Interviewer: A phenylalanine sits in one strand of our target, a fimbrial protein from Enterobacteriaceae, with an alanine of the minibinder resting against it.

The target sequence is: MTLEGIITNSTCDVSVNNGLATLNVGVYKASSFTPNTQQGSVALPVELTNCADETGALIIQGQSASSDPSKQLFTAATGDTVGFMIKDANDVQVAESQNVALDVTSADTNSYSFNVGMGTTDATPAAGSYSVPVTVAYIVN

The starting binder is: SEEEERDARRFYRLNARAGRLMERLQAAIRAGDEDRARRLRRRVRRLNRRMNAIMERLAAEPGWVVGHAPLPGGDDDDD

Modelled complex:
């Protein structure tokens, strides 16, 4: 079996979170987490401009936890059990590098909004501050 | 504690306000109103700094998990 990767060839300019450098996701009691379940929902707006008319998808790139085989928990290191979880505009959980279909037009600013929260694979997550970088990209079909 | 719970409620009130300003910011950007967009972006950043202060206080206490995501952006000052 031969696997082919999706190679981006987008002409779009991508703006994440209206150009703000960080997204404040939330404050949660450690005891409130249920493993593999997203806590909270904060909008992450994405704007695509200067596009050609294209069929494609948004993807979220980052590090996923090795303890989560579904790759839905984004973490700073593979061994971490606490991190971020992201839902698409239909409230469906998004895995790392999963295609989220979005067609864009050259006529307008194209908008999409994810919902971001925190999650764990451990029933007793360690208290503290977590910072997990992620990248949003657009891939042309 | 009750103080920590009040901080958490304040965080979410600030976050809701920031969200409403972000909607206005998006509208200003689409309208090409650069002066309004700049003012709105500054207001959102101020709210984010207040939220960060709350997160730092809560992160210092046992039992709290706080998080923020750094996002891709031009940071041309890094070495």
């Amino acid at each position: 079996m031969t696997l082919e990767g999706i190679i981006t060839n987008s002409t779009c300019d991508v703006s994440v979170n209206n150009g703000l450098a960080t997204l404040n996701v939330g404050v949660y009691k450690a005891s409130s987490f249920t493993p593999n379940t997203q806590q909270g929902s904060v909008a992450l707006p994405v704007e695509l401009t200067n596009c050609a008319d294209e069929t494609g998808a948004l993807i979220i790139q980052g590090q996923s936890a090795s303890s989560d085989p579904s790759k839905q928990l984004f973490t700073a290191a593979t061994g971490d059990t606490v991190g971020f979880m992201i839902k698409d505009a239909n409230d469906v959980q998004v895995a790392e590098s999963q295609n989220v279909a979005l067609d864009v037009t050259s006529a307008d600013t194209n908008s999409y909004s994810f919902n971001v929260g925190m999650g764990t694979t451990d029933a007793t997550p360690a208290a503290g501050s977590y910072s997990v970088p992620v990248t949003v990209a657009y891939i042309v079909n | 504690s009750e103080e920590e719970e009040r901080d958490a409620r304040r965080f979410y009130r600030l976050n809701a306000r920031a969200g409403r300003l972000m909607e206005r910011l998006q509208a200003a950007i689409r309208a090409g109103d650069e002066d309004r967009a700049r003012r709105l972006r500054r207001r959102v950043r101020r709210l984010n700094r207040r939220m960060n202060a709350i997160m730092e206080r809560l992160a210092a206490e046992p039992g709290w998990v706080v998080g923020h995501a750094p996002l891709p952006g031009g940071d041309d000052d890094d070495d």

How do they fit together?

Designer: The binder lays a strand, W64 to P70, between the target's strands around V25 and Y130, while its two helices cover the neighboring surface. All the structures and binding changes here come from computation, not measurement. Each trial alters the template, meaning the best binder so far.

Interviewer: The first trial is W64L. The binder's tryptophan lies against target V27, Y28 and K29 and pairs its backbone with G128. What is the predicted impact on binding strength?

Designer: It falls sharply, and the model finds no reliable placement for the binder. Leucine probably cannot replace the broad ring that seats this end of the strand. W64 stays.

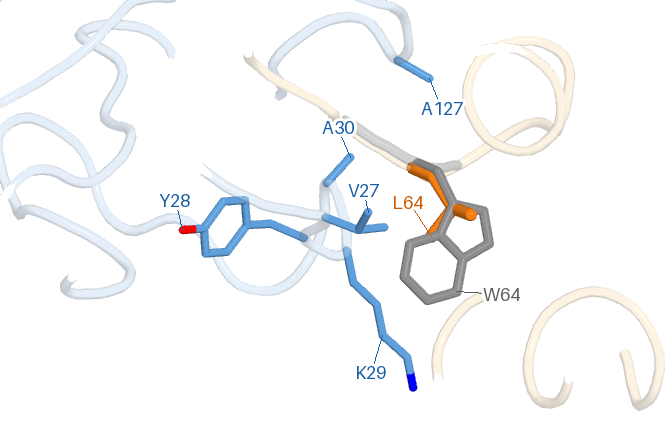
W64L near target V27, Y28 and K29, with the old side chain gray, the new one orange and target residues blue. Here and below, any dashes link polar atoms that lie close in one sampled model; only those that persist from model to model count as bonds in the text.

Interviewer: Next is F11Y/N48S/A59V. Helix residue F11 rests on target N24, G26 and V27, N48 grazes L20 and N24, and A59 grazes G128 and S129. Does the modelled complex tighten or loosen?

Designer: Neither, to any clear degree. Y11 hydrogen-bonds to the target's G26 backbone, V59 leans on G128 and S129, and S48 remains peripheral. These contacts bring no net gain, so the template stands.

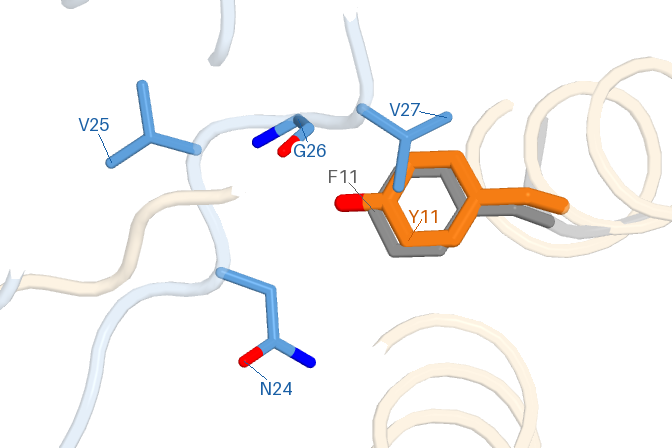
F11Y beside target N24, V25, G26 and V27.

Interviewer: E5, in the binder's first helix, forms a salt bridge with target K29. How does E5R change predicted affinity?

Designer: It probably lowers it. R5 finds no lasting partner, and a positive charge now replaces the one that attracted the lysine. E5 is kept.

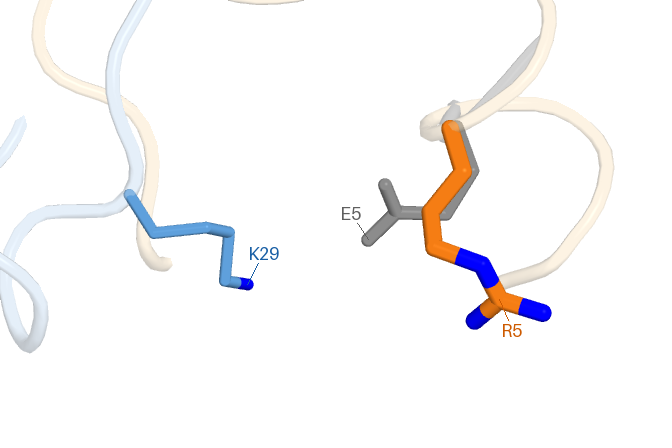
E5R near target K29.

Interviewer: M55, in the second helix, covers target N24 and V27. Might M55I be expected to bind more poorly?

Designer: Yes, poorer binding is expected. I55 reaches N24 but not V27, and the binder's A69 loses its backbone bond to target L23. The shorter, branched side chain may disturb how helix and strand sit together. Methionine stays.

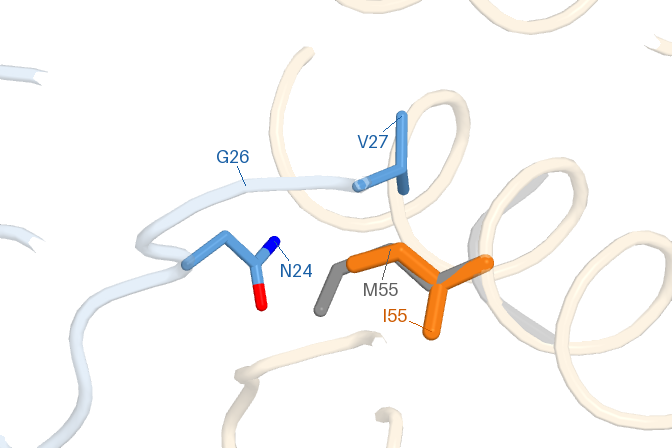
M55I with target N24, G26 and V27.

Interviewer: P70 ends the binder's strand, against target P133. What does P70K do to predicted binding strength?

Designer: It increases it. K70 pairs its backbone with target V132 and V134 and hydrogen-bonds to T22. Proline lacks a backbone NH, so replacing it plausibly lets the strand pairing run further. This becomes the template.

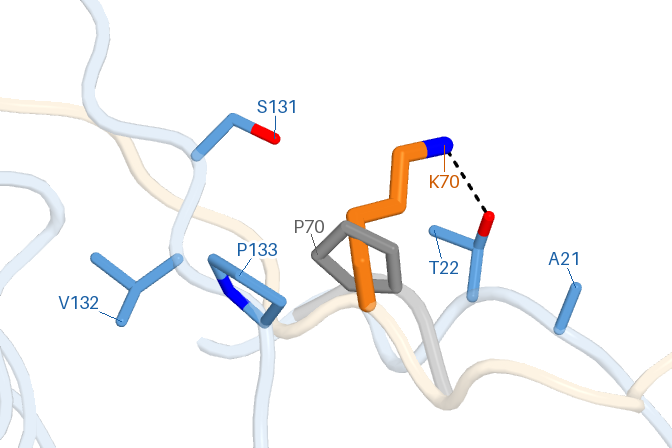
P70K among target T22, V132 and P133.

Interviewer: Take R45Y/A59Q/D76E. R45 lies on target L20, A59 on S129, and tail residue D76 hydrogen-bonds to A21 and T22. Is the modelled complex tighter or looser?

Designer: Looser, so all three are dropped. Q59 gains a hydrogen bond to S129, but Y45 has no stable contact and E76 only brushes A21. Either loss could be responsible.

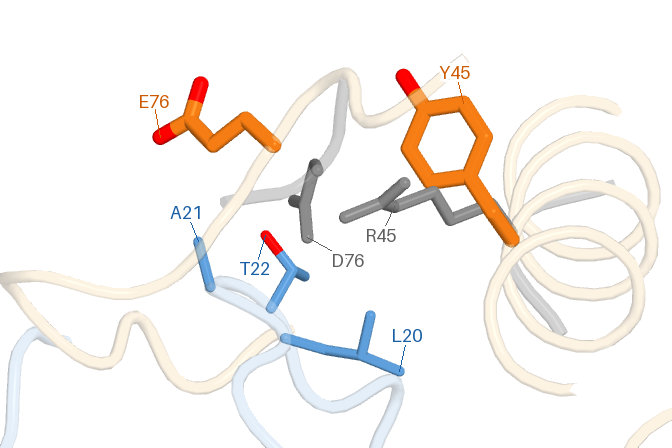
D76E and R45Y near target L20, A21 and T22.

Interviewer: How does A59Y/K70A affect computed affinity? A59 touches target S129, while K70 bonds to T22, V132 and V134.

Designer: It probably lowers it, and the template stands. Y59 lies on G128 and S129. A70 keeps the backbone pairing but loses the T22 bond and side-chain contact with V132. Lysine may offer more than a free NH, though the tyrosine could also be at fault.

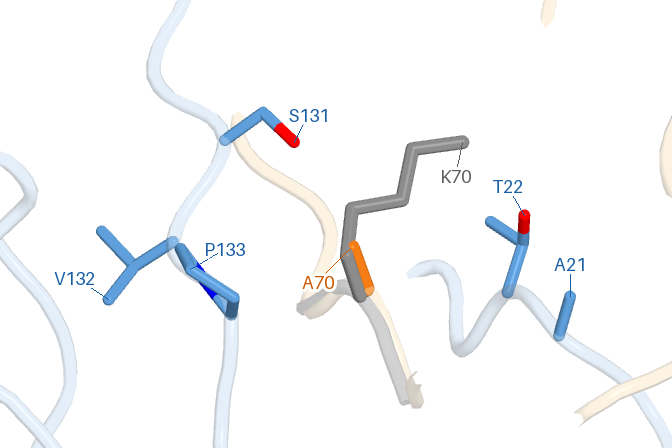
K70A beside target T22, V132 and P133.

Interviewer: Strand residue A69 pairs its backbone with target L23. Should we expect poorer binding from A69K?

Designer: Yes, far poorer binding is expected. K69 reaches target V134, while binder residues 68 and 70 lose their backbone bonds to V132. This position faces a hydrophobic groove, where burying a charge is probably costly. A69 remains.

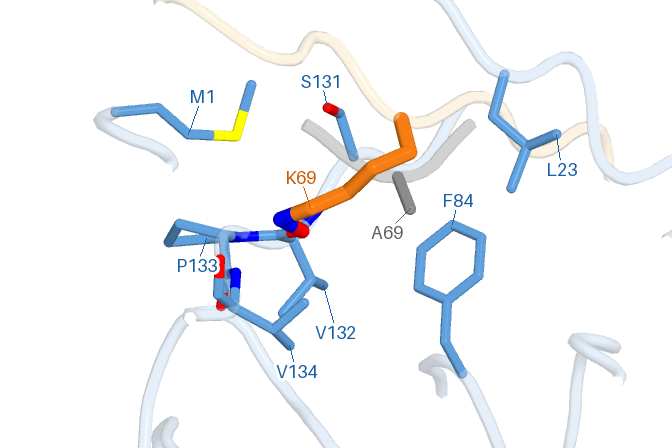
A69K among target L23, F84, V132 and V134.

Interviewer: G67, in mid-strand, makes backbone bonds to target V25 and G26. What is the impact of G67A on modelled binding strength?

Designer: It decreases. The bonds survive and the methyl group meets target F84 and M118, but the binder's V65 loses contact with M118. There seems to be little room for a side chain, so glycine stays.

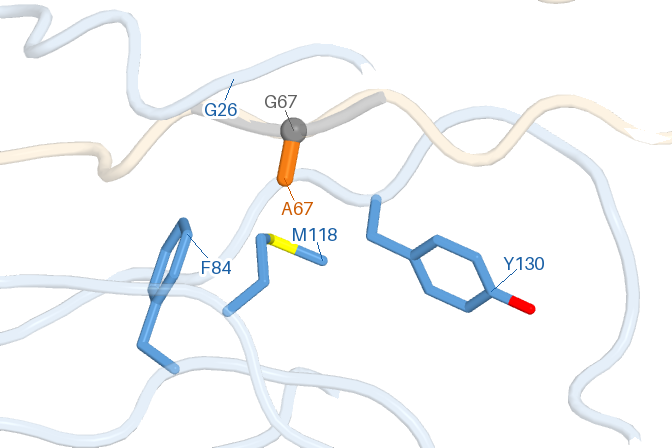
G67A near target G26, F84, M118 and Y130.

Interviewer: Now A8D/H68N. A8 skims target V27, while H68 lies on T22, N24 and S131 and pairs with Y130 and V132. In the model, does this tighten or loosen the complex?

Designer: It tightens it, and both changes enter the template. N68 preserves the pairing and adds a hydrogen bond to S131, while D8 still only skims V27. A small amide may suit these polar neighbors, though neither change is tried alone.

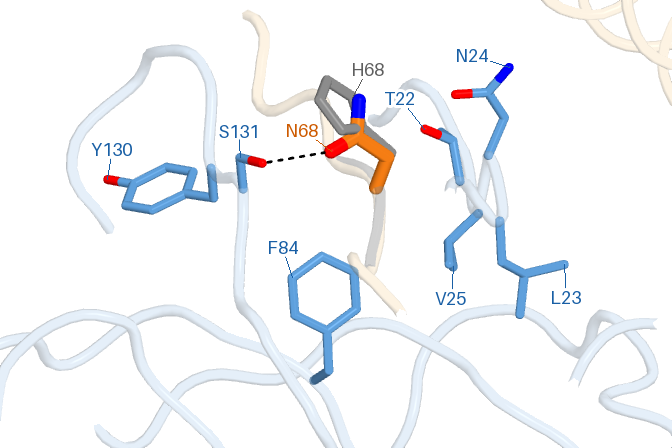
H68N beside target T22, N24 and S131.

Interviewer: N68 now bonds to target S131, and K70 to T22, V132 and V134. What happens to predicted affinity with N68K/K70P?

Designer: It probably drops. K68 loses the S131 bond, and P70 touches V132 and P133 without hydrogen-bonding. That fits the earlier gain from removing proline, although K68 may share the cost. Neither is kept.

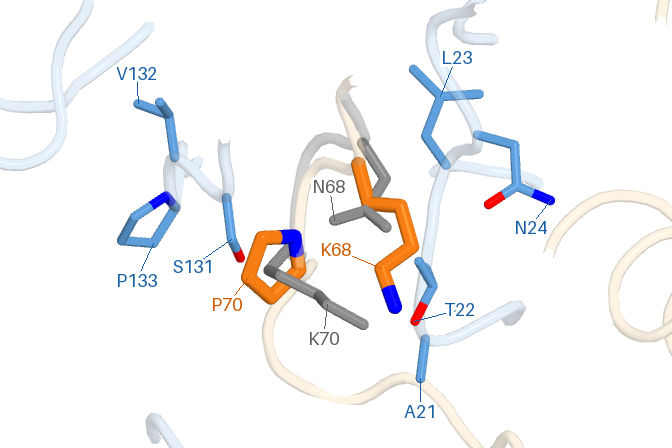
N68K and K70P near target T22, S131, V132 and P133.

Interviewer: Consider L58R/V65A/V66A. L58 touches target V27, V65 sits among A30, F33, M118 and Y130, and V66 touches V27 and S129. Might this variant bind more poorly?

Designer: Yes, it is predicted to bind much more poorly and is set aside. The backbone pairing persists, but A65 loses A30, F33 and M118, and A66 loses S129. Lost hydrophobic packing is a likely cause, as is the charged R58 against V27.

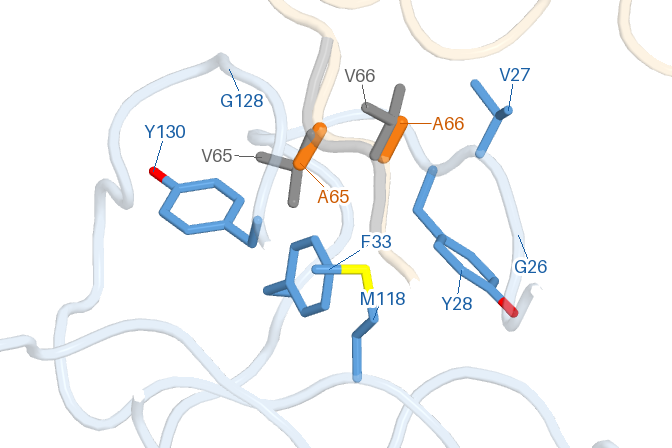
V65A and V66A with target V27, F33, M118 and Y130.

Interviewer: Y12 lies on target G26 and V27, bonding to the V27 backbone, and D76 bonds to A21 and T22. What does Y12H/D76A do to computed binding strength?

Designer: It weakens it. H12 makes no consistent contact, and A76 merely grazes A21. Histidine is presumably too short, and alanine has no side-chain acceptor. Their separate costs are unknown, and the template stands.

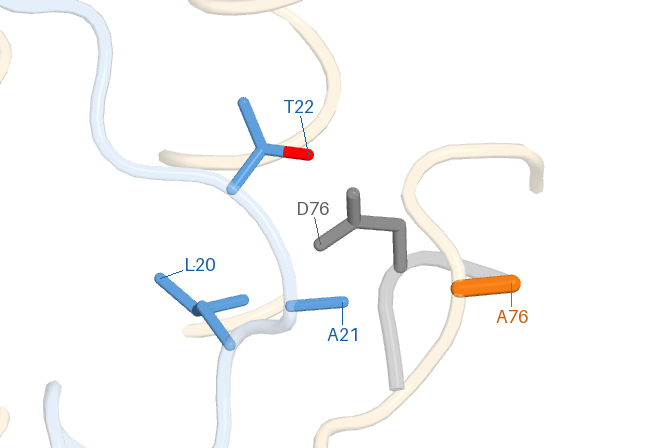
D76A near target L20, A21 and T22.

Interviewer: Then I29L/R30H/N52R. I29 touches target N18, R30 forms a salt bridge with E47 and bonds to S111, and N52 bonds to N24. Does the model show tightening or loosening?

Designer: Neither, so the template is unchanged. H30 hydrogen-bonds to E47 and touches T109, while L29 and R52 make only glancing contact. The salt bridge may be replaceable, but the contacts don't explain why these losses cost so little.

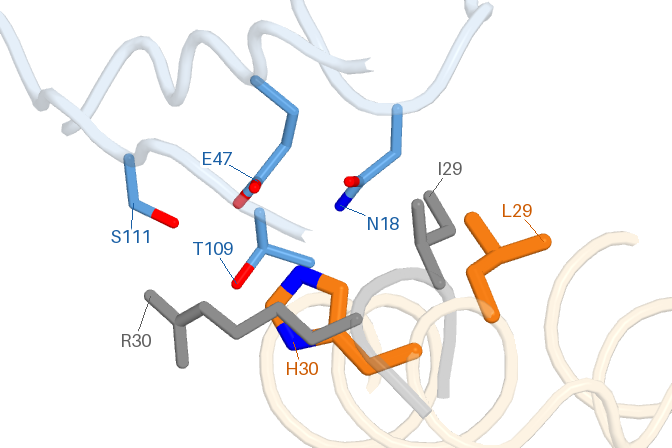
R30H and I29L with target N18, E47, T109 and S111.

Interviewer: How does F11Y/M51Q/N52E change predicted affinity? F11 covers target V25 to V27, M51 touches N24, and N52 hydrogen-bonds to it.

Designer: It probably raises it, giving a new template. Y11 bonds to the G26 backbone, and Q51 and E52 both bond to N24. F11Y appeared earlier without a net gain, which hints at the polar pair around N24 but doesn't isolate it.

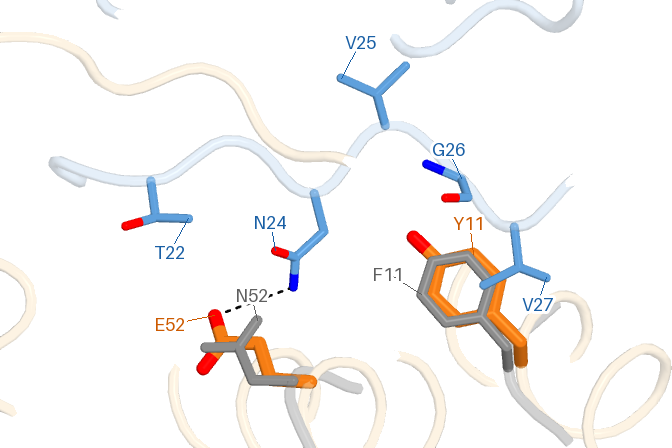
F11Y and N52E near target N24, G26 and V27.

Interviewer: Next is R30K/G67N/D76N. R30 meets target E47, T109 and S111, G67 pairs with V25 and G26, and D76 bonds to A21 and T22. Is poorer binding expected?

Designer: Yes, the predicted loss is large, and none is kept. K30 loses the salt bridge and N76 lets go of the target. N67 presses on V25 and M118 and bonds to the G83 backbone. Crowding there would agree with G67A, but all three could contribute.

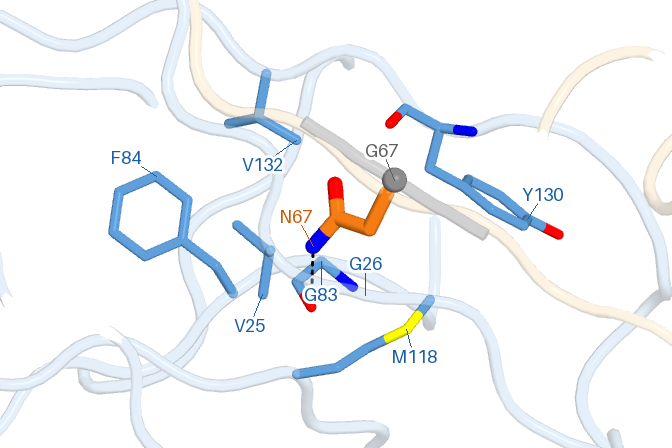
G67N among target V25, G83, F84 and M118.

Interviewer: In L25N/Q26S/A69I, the old L25 touches target N18, Q26 bonds to E47, and A69 pairs with L23. What is the modelled impact on binding strength?

Designer: It increases, and this becomes the template. N25 still touches N18, and S26 now bonds to it. I69 nestles against target L23, F84, V116 and V134. An uncharged, branched side chain plausibly suits the groove that lysine did not, though the helix changes may share the credit.

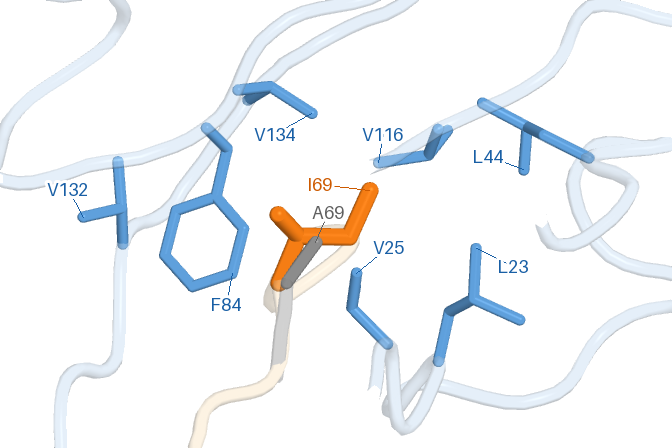
A69I among target L23, F84, V116 and V134.

Interviewer: G63, in the loop before the strand, makes a backbone bond to target A30. Does G63D tighten or loosen the computed complex?

Designer: Neither; it is essentially unchanged. D63 keeps that bond and adds nothing, suggesting that the backbone does the work here. The template keeps glycine.

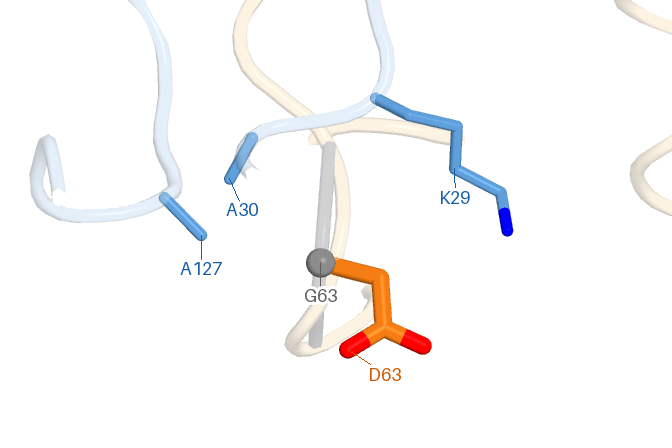
G63D beside target K29, A30 and A127.

Interviewer: M22 lies on target N17, N18, L20 and P45, R30 on E47 and T109, and R41 on G19 and L20. How does M22I/R30A/R41E affect predicted affinity?

Designer: It probably lowers it, so the template stands. I22 only brushes N18 and P45, while A30 and E41 of the binder lose steady contact. The shorter side chains likely fail to reach this surface, though no single change can be blamed.

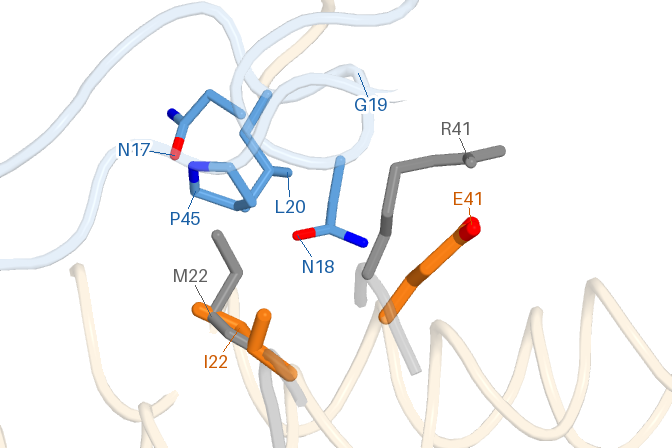
M22I and R41E near target N17, N18, G19, L20 and P45.

Interviewer: Which design is best overall?

Designer: The one carrying A8D/F11Y/L25N/Q26S/M51Q/N52E/H68N/A69I/P70K. It is predicted to bind far better than the start, with a confidently modelled interface.

Its sequence is: SEEEERDDRRYYRLNARAGRLMERNSAAIRAGDEDRARRLRRRVRRLNRRQEAIMERLAAEPGWVVGNIKLPGGDDDDD

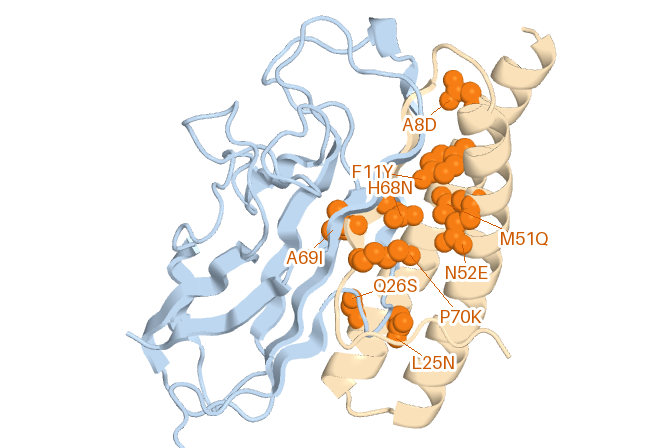
The final complex, with the target pale blue, the binder pale orange and side chains that differ from the start as orange spheres.

Interviewer: What does this target want from a binder?

Designer: The predictions favor a strand paired along both edges, with a large aromatic at binder position 64, valines at 65 and 66, and glycine at 67. They favor a small polar residue at 68, a hydrophobic one at 69 facing target F84, and lysine at 70.

Around the strand, they favor an acid at 5 for target K29, tyrosine at 12 and methionine at 55 near V27, polar partners at 51 and 52 for N24, and aspartate at 76 for A21 and T22. Long side chains at 22 and 41 appear to suit the target's N17 to L20 loop. Several of these preferences rest on grouped changes and are less certain. The predictions argue against shrinking W64, a positive charge at 5 or 69, an added side chain at 67, and proline at 70.